Side-chain edits in a nanobody modelled against an Acidithiobacillus GNAT family N-acetyltransferase

The target was a GNAT family N-acetyltransferase from Acidithiobacillus.

Target sequence: MHFAFAPLCRKQPRDNFQCGEAELERWIKEKALQQQKKGLSRTFALLDDEHPEVMVGFYSLSADSLSPSVFPDQFSHQYPSQYPIPAIRLVRLARHNEYKGKRIGGLLLIDALKCSVDSSKKIGVAVIVVDAKTFTAKNFYQRYGFRIFPDNSMMLWMRIKDAELTLAPITETPAL

Starting nanobody (the binder), numbered sequentially rather than by an antibody scheme: EVQLVESGGGLVQAGGSLRLSCVASGIDLDDNANAWYRQPPGNERDWVATILFDFTFYADSVKGRFTVSRDNAKNTLYLQMNSLEPEDTATYYCWDLKNQIWGQGTLVTVSS

The predicted pose of the binder on its target:
Amino acid sequence: MHFAFAPLCRKQPRDNFQCGEAELERWIKEKALQQQKKGLSRTFALLDDEHPEVMVGFYSLSADSLSPSVFPDQFSHQYPSQYPIPAIRLVRLARHNEYKGKRIGGLLLIDALKCSVDSSKKIGVAVIVVDAKTFTAKNFYQRYGFRIFPDNSMMLWMRIKDAELTLAPITETPAL
Amino acid sequence: EVQLVESGGGLVQAGGSLRLSCVASGIDLDDNANAWYRQPPGNERDWVATILFDFTFYADSVKGRFTVSRDNAKNTLYLQMNSLEPEDTATYYCWDLKNQIWGQGTLVTVSS
């Protein structure tokens, strides 16, 4: 298999995407391009050169900001109480059911972190945030170094500087 | 207590090999993301290698000579360093993304 990431565009095969979450499936088919045109999110598709009729997976990023008060005291102590923390939100991440067990979730997350670090070199961003819809998703993000928020165990975050320390060579999609 | 302890550094002649170890305590290294950095004398820390799941990444200066790996049974991250050059002389540090910690470092000296 030879995987490649590309910005979401009209040419990509979206109509038969199945990940087991009906809302994500509907969103990629019906909303994603429209929201991207409006500047609400940026979506990146993972494609397989050997199976061009299938979207292997996708992730979406949006701008966000959070009150320092939602973070652990050790982190938030560095900021005035009214200073919004600039963030990139990993809004959606999904892989096709037919690629289950091929570590596609890991590839998607690695690229999302790389894209977030790259963006942080152009605009002020301190953290990456994600909402976990299930305990399986929560465990997955925690394995990649995301931490839960004190008062919301289904929201997770990572400092941009920690992602950068881990993925310093931001060049190409890793091969499986 | 969570900590990382590097070992395996020492004096080696150019062209030689060393294997560095980074033993984790209080955490599991499993599918976590870990990195090796090095700090040459009088210089800043430079990235060397990263392991994330089964994915590995290397700085151009070490690619083909160094190999990062992880042994989950021993909770240990390794850096196999072959064909060592004097420019590889540095203190080597391991980094753990999940817990956001560094080890204390192990010195590698490569002599001519």

All structures and binding effects described here were predicted from computer models of the interface, and none was measured.

Step 1. F55P/F57L replaced two aromatic residues in CDR2 of the starting binder. F55 lay against the target's R103, L107, I110, P174 and L176, and F57 rested on the target's P174. Taken together, the edits appeared to disfavor predicted binding strongly. The variant could not be placed on the target with confidence, so no new contacts could be assigned. Smaller side chains probably left this largely hydrophobic patch uncovered, and proline may also have distorted the loop, but the two effects were not separated. The starting sequence remained the working design.

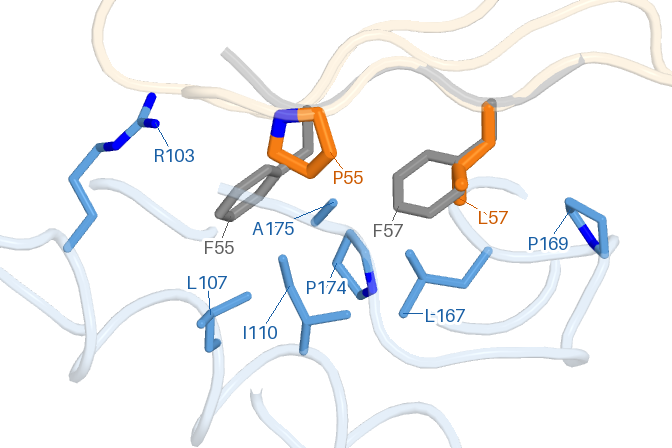
F55P/F57L laid onto the earlier design's pose near target R103, L107, I110 and P174, with old side chains in gray, new ones in orange and target residues in blue. Each close-up shows one of several predicted models, with close polar atoms joined by dashes; the text follows the consensus of the predictions, so the two can differ.

Step 2. D31N removed a negative charge from CDR1, where D31 packed against the target's R143 and formed a salt bridge with it. The predicted effect on binding was negligible. N31 still lay against R143, without the salt bridge. The ion pair therefore seemed to contribute little, as is common where charges remain exposed to water. The edit was not kept.

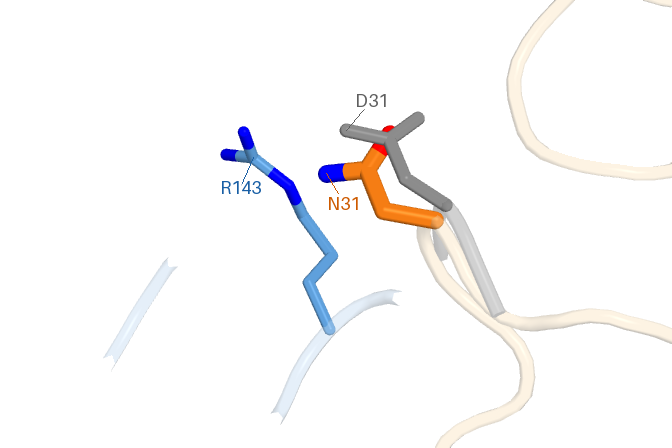
D31N beside target R143.

Step 3. F53G removed a side chain from CDR2, where F53 rested on Y144 in a target helix. The resulting binder was predicted to bind more tightly than the working design. G53 made only glancing contact with the target's R143 and Y144, but its neighbors rearranged. Binder L52 reached target T166, while binder D54 gained a backbone hydrogen bond to target R103 and switched its salt bridge from R103 to R143. Losing the ring, or gaining the backbone freedom of glycine, may have let the loop settle more favorably. F53G was carried into the working design.

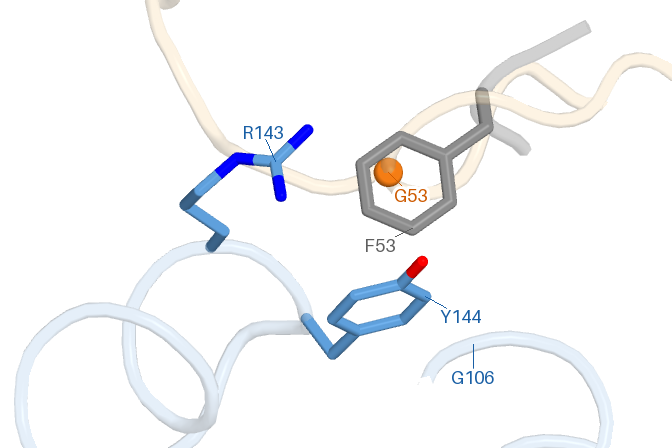
F53G with target G106, R143 and Y144.

Step 4. Q100R placed a positive charge in CDR3, where Q100 packed against the target's R159 and D162 and hydrogen-bonded to D162. Compared with the working design, it produced looser predicted binding. R100 kept the packing and formed a salt bridge with D162, but also came close to R147 and R159 on the target's strands. Repulsion from these arginines, possibly along with the added bulk, seemed to outweigh the new ion pair. Q100 was retained.

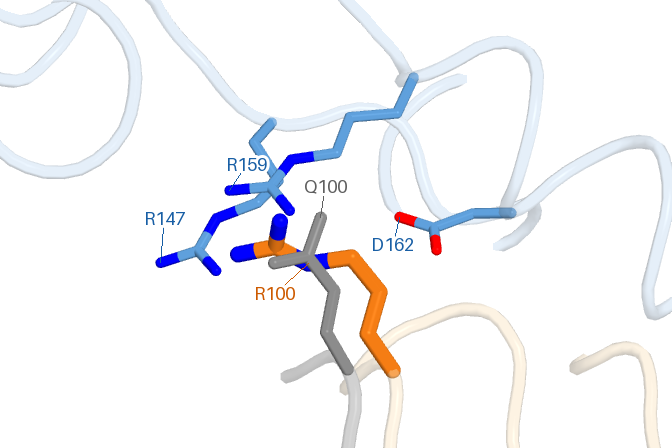
Q100R among target R147, R159 and D162.

Step 5. D31N was applied again, now in the presence of G53. In this background, binder D31 touched the target's R143 without forming a salt bridge. Predicted affinity was maintained at about the level of the working design. N31 made the same contact, again suggesting that charge mattered little at this position. The working design was unchanged.

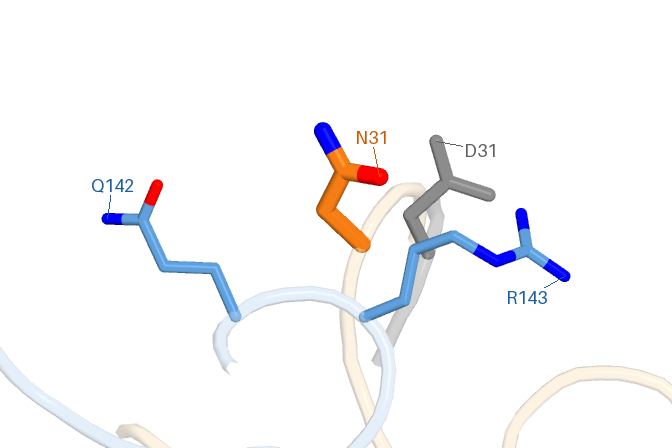
D31N near target Q142 and R143.

Step 6. T50Q lengthened a polar side chain in CDR2. T50 packed against the target's T166 and hydrogen-bonded to its backbone. Taken on its own, the edit appeared to be binding-neutral in the model. Q50 preserved the hydrogen bond but not the packing. Binder G53 gained a backbone hydrogen bond with target R143, and binder D54 gained hydrogen bonds to target Y144. Meanwhile, binder Y37 lost its hydrogen bond to the backbone of target L165, and binder W47 and F57 parted from target I170 and I110, respectively. These gains and losses may have cancelled, and T50 was retained.

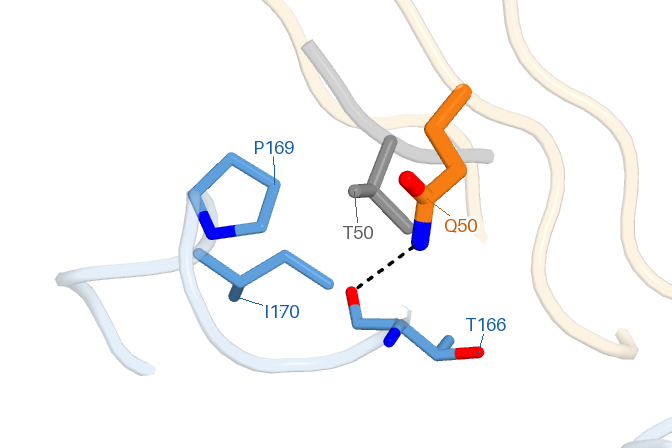
T50Q with target T166, P169 and I170.

Step 7. D54S/F57L altered two CDR2 positions. D54 packed on the target's R103, made a backbone hydrogen bond to it and formed a salt bridge with R143. F57 covered the target's I110, I170 and P174. The predicted effect on binding was strongly unfavorable, and no reliable pose was obtained. The pair removed both an acid suited to the nearby arginines and a ring suited to the hydrophobic patch. F57L was common to this step and step 1, which cast suspicion on it without isolating its effect. Neither edit was kept.

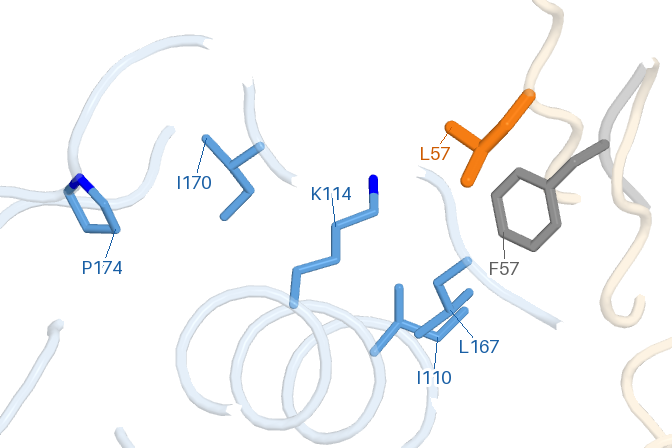
F57L near target I110, L167, I170 and P174.

Step 8. Q100F introduced an aromatic ring in CDR3, in place of the glutamine that touched the target's R159 and hydrogen-bonded to D162. The variant was predicted to be a looser binder than the working design. F100 packed against target R147, R159 and D162, and binder K98 gained a backbone hydrogen bond to R147, but the hydrogen bond to D162 was gone. A large nonpolar group was probably a poor match for this cluster of charges, despite the broader contact. Q100 was again retained.

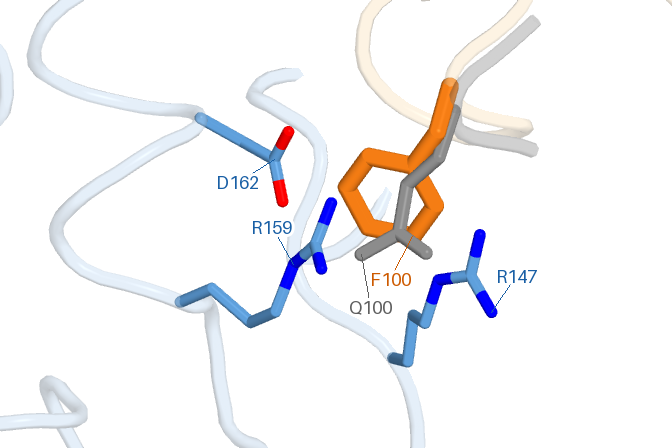
Q100F among target R147, R159 and D162.

Step 9. D54N neutralized the CDR2 aspartate that engaged the target's R103 and R143, with almost no change in size. Relative to the working design, it gave weaker predicted binding. N54 only grazed R103, and both the backbone hydrogen bond and the salt bridge were absent. Farther away, binder L52, L97 and Q100 lost contact with target T166, G145 and R159, respectively. Because the shape was so similar, the missing charge was the likely cause. The edit was discarded.

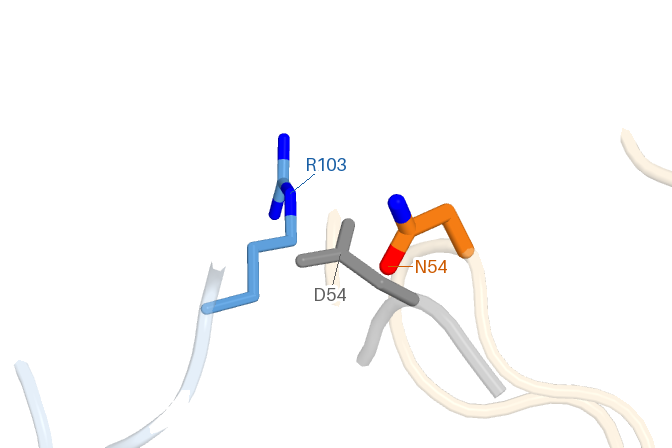
D54N beside target R103, with the earlier binder laid onto the new pose.

Step 10. D54L put a hydrophobic side chain at the same position, replacing the acid that interacted with the target's R103 and R143. Predicted affinity decreased relative to the working design. L54 preserved the packing and backbone hydrogen bond with R103, and binder K98 gained a backbone hydrogen bond to target R147, but the salt bridge to R143 was lost. Together with step 9, this suggested that the site favored a negative charge and that contact with R103 was not enough. D54 was retained.

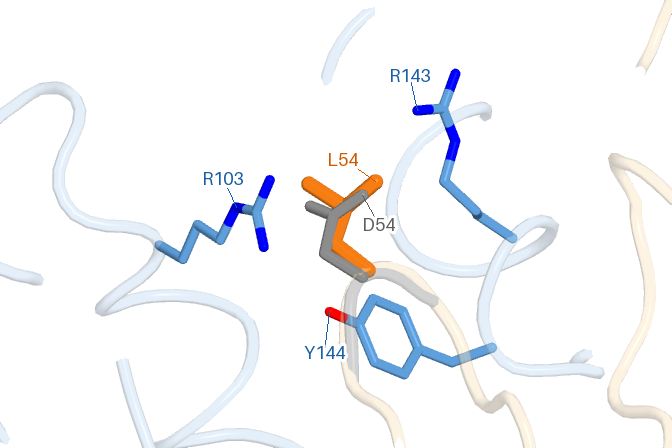
D54L with target R103, R143 and Y144.

Step 11. D31N/L52I combined a CDR1 edit with a change of side-chain branching in CDR2. D31 touched the target's R143, and L52 lay against the target's I110, Y144, T166 and L167. Taken together, the edits appeared to favor binding in the model. N31 stayed on R143, while I52 contacted only Y144 and L167, so the contacts did not explain the gain. D31N alone had been neutral in this background, which pointed to L52I, although that edit was never tested singly. The β-branched isoleucine may have steadied the loop. Both edits entered the working design.

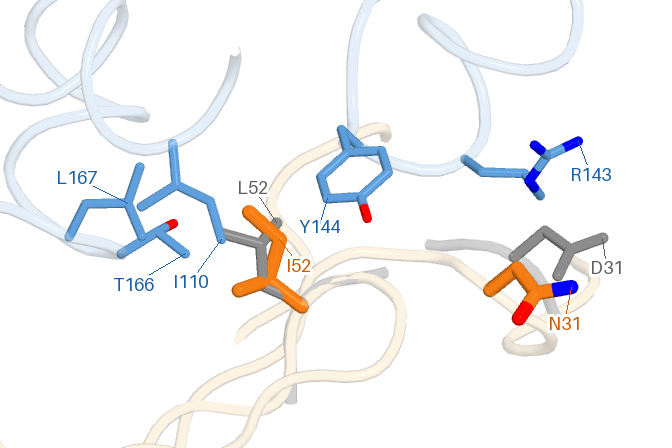
D31N/L52I with target I110, R143, Y144, T166 and L167.

Step 12. D30E/L97N changed one residue in CDR1 and one in CDR3. D30 had no persistent contact with the target, whereas L97 packed against the target's G145, M158, D162 and T166. The predicted effect on binding was favorable. E30 likewise made no lasting contact, and N97 packed on M158 and hydrogen-bonded to T166. Binder W95 exchanged its own hydrogen bond to target T166 for a packing contact, and binder I52 also came to rest on T166. A small amide may have suited this partly polar site better than leucine, but the edits were not tested apart. Both were carried forward.

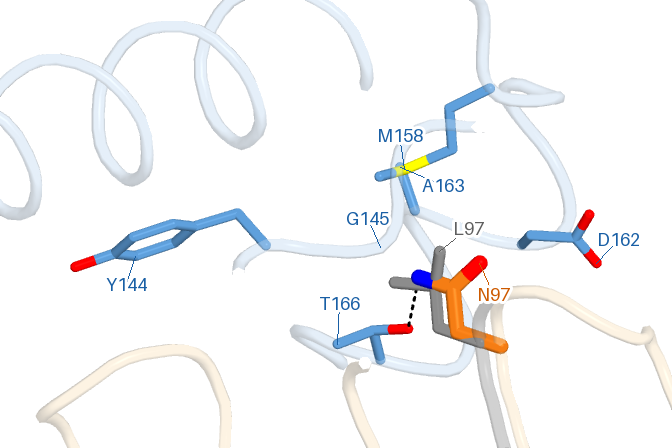
L97N with target G145, M158, D162 and T166.

Step 13. N32H/Q100G also paired CDR1 with CDR3. N32 lightly brushed the target's Q142, R143 and G145, while Q100 packed against the target's R159 and D162 and hydrogen-bonded to D162. The resulting binder was predicted to bind about as tightly as the working design. H32 just reached R143, and G100 made little contact with R159 or D162. Binder N97 left target M158 and moved its hydrogen bond from T166 to the backbone of G145. Unless H32 compensated, the Q100 hydrogen bond was dispensable, and the penalties in steps 4 and 8 more likely reflected what arginine and phenylalanine added. Neither edit was kept.

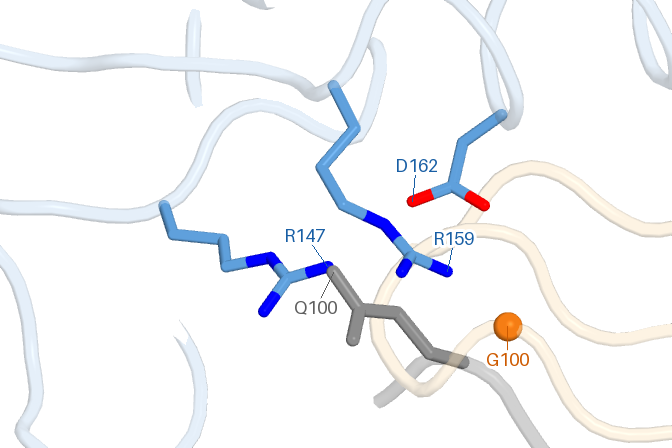
Q100G near target R147, R159 and D162.

Step 14. A33P/F55L placed a proline in CDR1 and an aliphatic side chain in CDR2. A33 made marginal contact with the target's Y144, G145 and T166, and F55 spanned the target's R103, G106, L107, I110, Y144, P174 and L176. Compared with the working design, the pair produced looser predicted binding. P33 packed on T166, and L55 no longer reached I110 or L176. Binder Y37 and T50 lost their hydrogen bonds to the target backbone, and T50 shifted its packing from target T166 to I170. Binder K63 formed a salt bridge with target E172, although binder D60 approached the same acid. Reduced hydrophobic coverage and the lost hydrogen bonds could both have contributed. The pair was discarded.

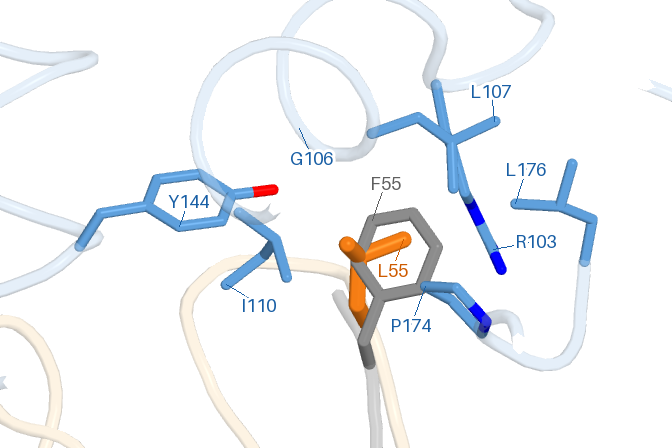
F55L with target R103, L107, I110, Y144, P174 and L176.

Step 15. F55L/Q100R replaced the CDR2 ring covering the target's hydrophobic patch and the CDR3 glutamine lying on target R159 and D162. Predicted affinity fell below that of the working design. The pose shifted, and L55 lost target I110, P174 and L176. R100 formed a salt bridge with D162 and touched target L165, but sat near the like-charged R159. Binder Y37 and T50 again lost their hydrogen bonds to the target backbone. New contacts from binder N31, D54 and N97 to target Q142, Y144 and L165, respectively, apparently did not compensate. Either edit could have contributed, and neither was kept.

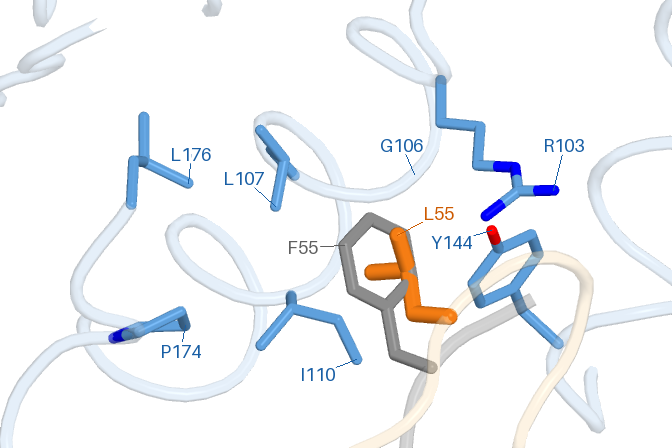
F55L near target R103, G106, L107, I110 and Y144.

Step 16. F55L was applied singly, removing the ring that reached from the target's L107 and I110 to Y144, P174 and L176. Taken on its own, it appeared to disfavor predicted binding strongly. L55 touched only target R103, G106 and I110, and binder I52 lost contact with target T166 and L167. Hydrophobicity alone thus seemed insufficient. The broad ring was probably needed to span the target's helices and C-terminal loop and to keep CDR2 seated. F55 was retained.

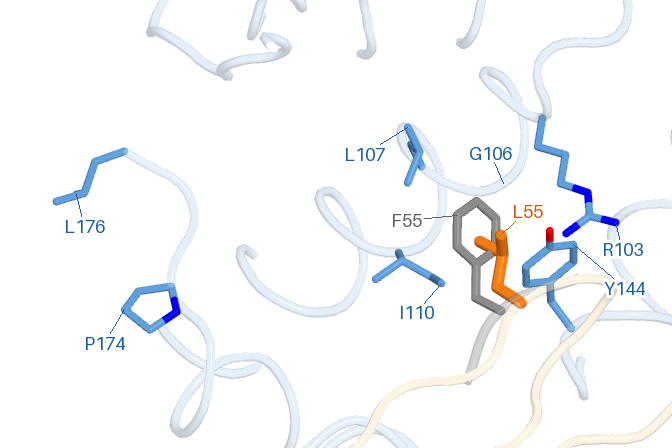
F55L with target R103, G106, I110, P174 and L176.

Step 17. N34M/F55L combined the same CDR2 edit with one in CDR1. N34 had no lasting contact with the target, while F55 covered the patch around target L107, I110 and P174. The predicted effect on binding was strongly unfavorable. M34 made no steady contact either, and L55 touched only target R103. Binder I52 parted from target T166, binder N97 left target M158, and binder K98 lost a backbone hydrogen bond to target R147, although binder K63 paired with target E172. Given step 16, F55L was probably sufficient to explain the decline. The working design was unchanged.

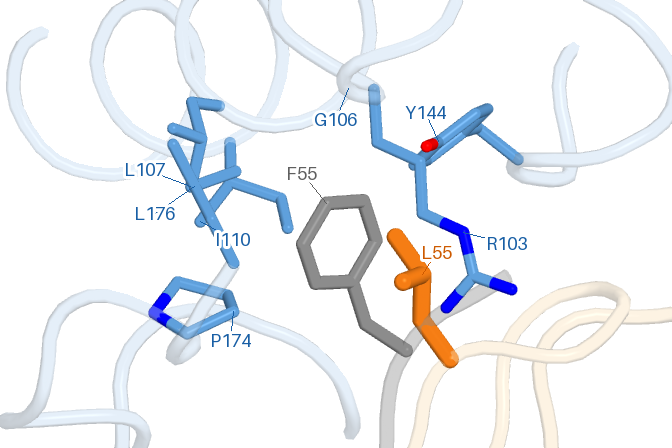
F55L near target R103, L107, I110 and P174.

The best design overall was the one reached in step 12. It carried D30E/D31N/L52I/F53G/L97N, had a confidently modelled interface and was predicted to bind far better than the starting nanobody.

Final sequence: EVQLVESGGGLVQAGGSLRLSCVASGIDLENNANAWYRQPPGNERDWVATIIGDFTFYADSVKGRFTVSRDNAKNTLYLQMNSLEPEDTATYYCWDNKNQIWGQGTLVTVSS

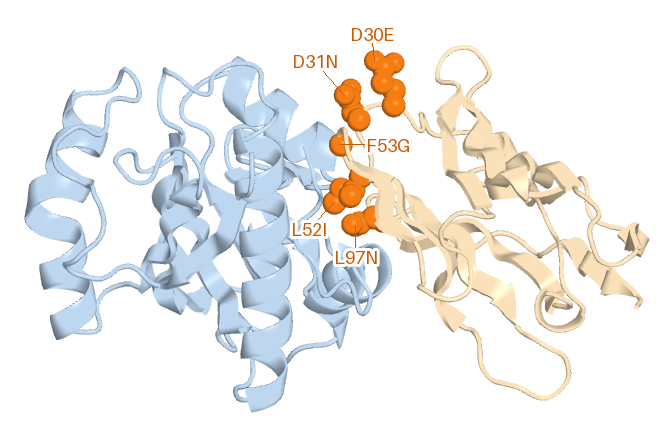
The whole final complex, with the target in pale blue, the binder in pale orange and the side chains that differ from the start as orange spheres.

Against this target, the predictions favored an interface anchored by CDR2. The clearest preference was for an aromatic ring at binder position 55, covering target L107, I110, Y144, P174 and L176. Binder F57 extended this cover over target I110, I170 and P174, although it was only ever changed alongside another residue. The models also favored aspartate at binder position 54, near target R103 and R143, and glycine over phenylalanine at 53. Isoleucine at 52 and asparagine at 97, both contacting target T166, belonged to favorable pairs of edits and were less certain individually.

The target helix bearing D162, L165 and T166 provided a second contact area. It was held by hydrogen bonds from binder Y37 and T50 to the target backbone and by packing from binder W95 and W102, with binder W47 on the adjoining P169 and I170. The aromatic residues in this group were never varied, so their importance was inferred from contacts alone. Aspartate and asparagine served about equally at binder position 31, as did threonine and glutamine at 50. The predictions argued against shrinking the CDR2 rings at 55 and 57, removing the charge at 54, or placing a bulky cationic or aromatic side chain at 100, beside the target's R147, R159 and D162.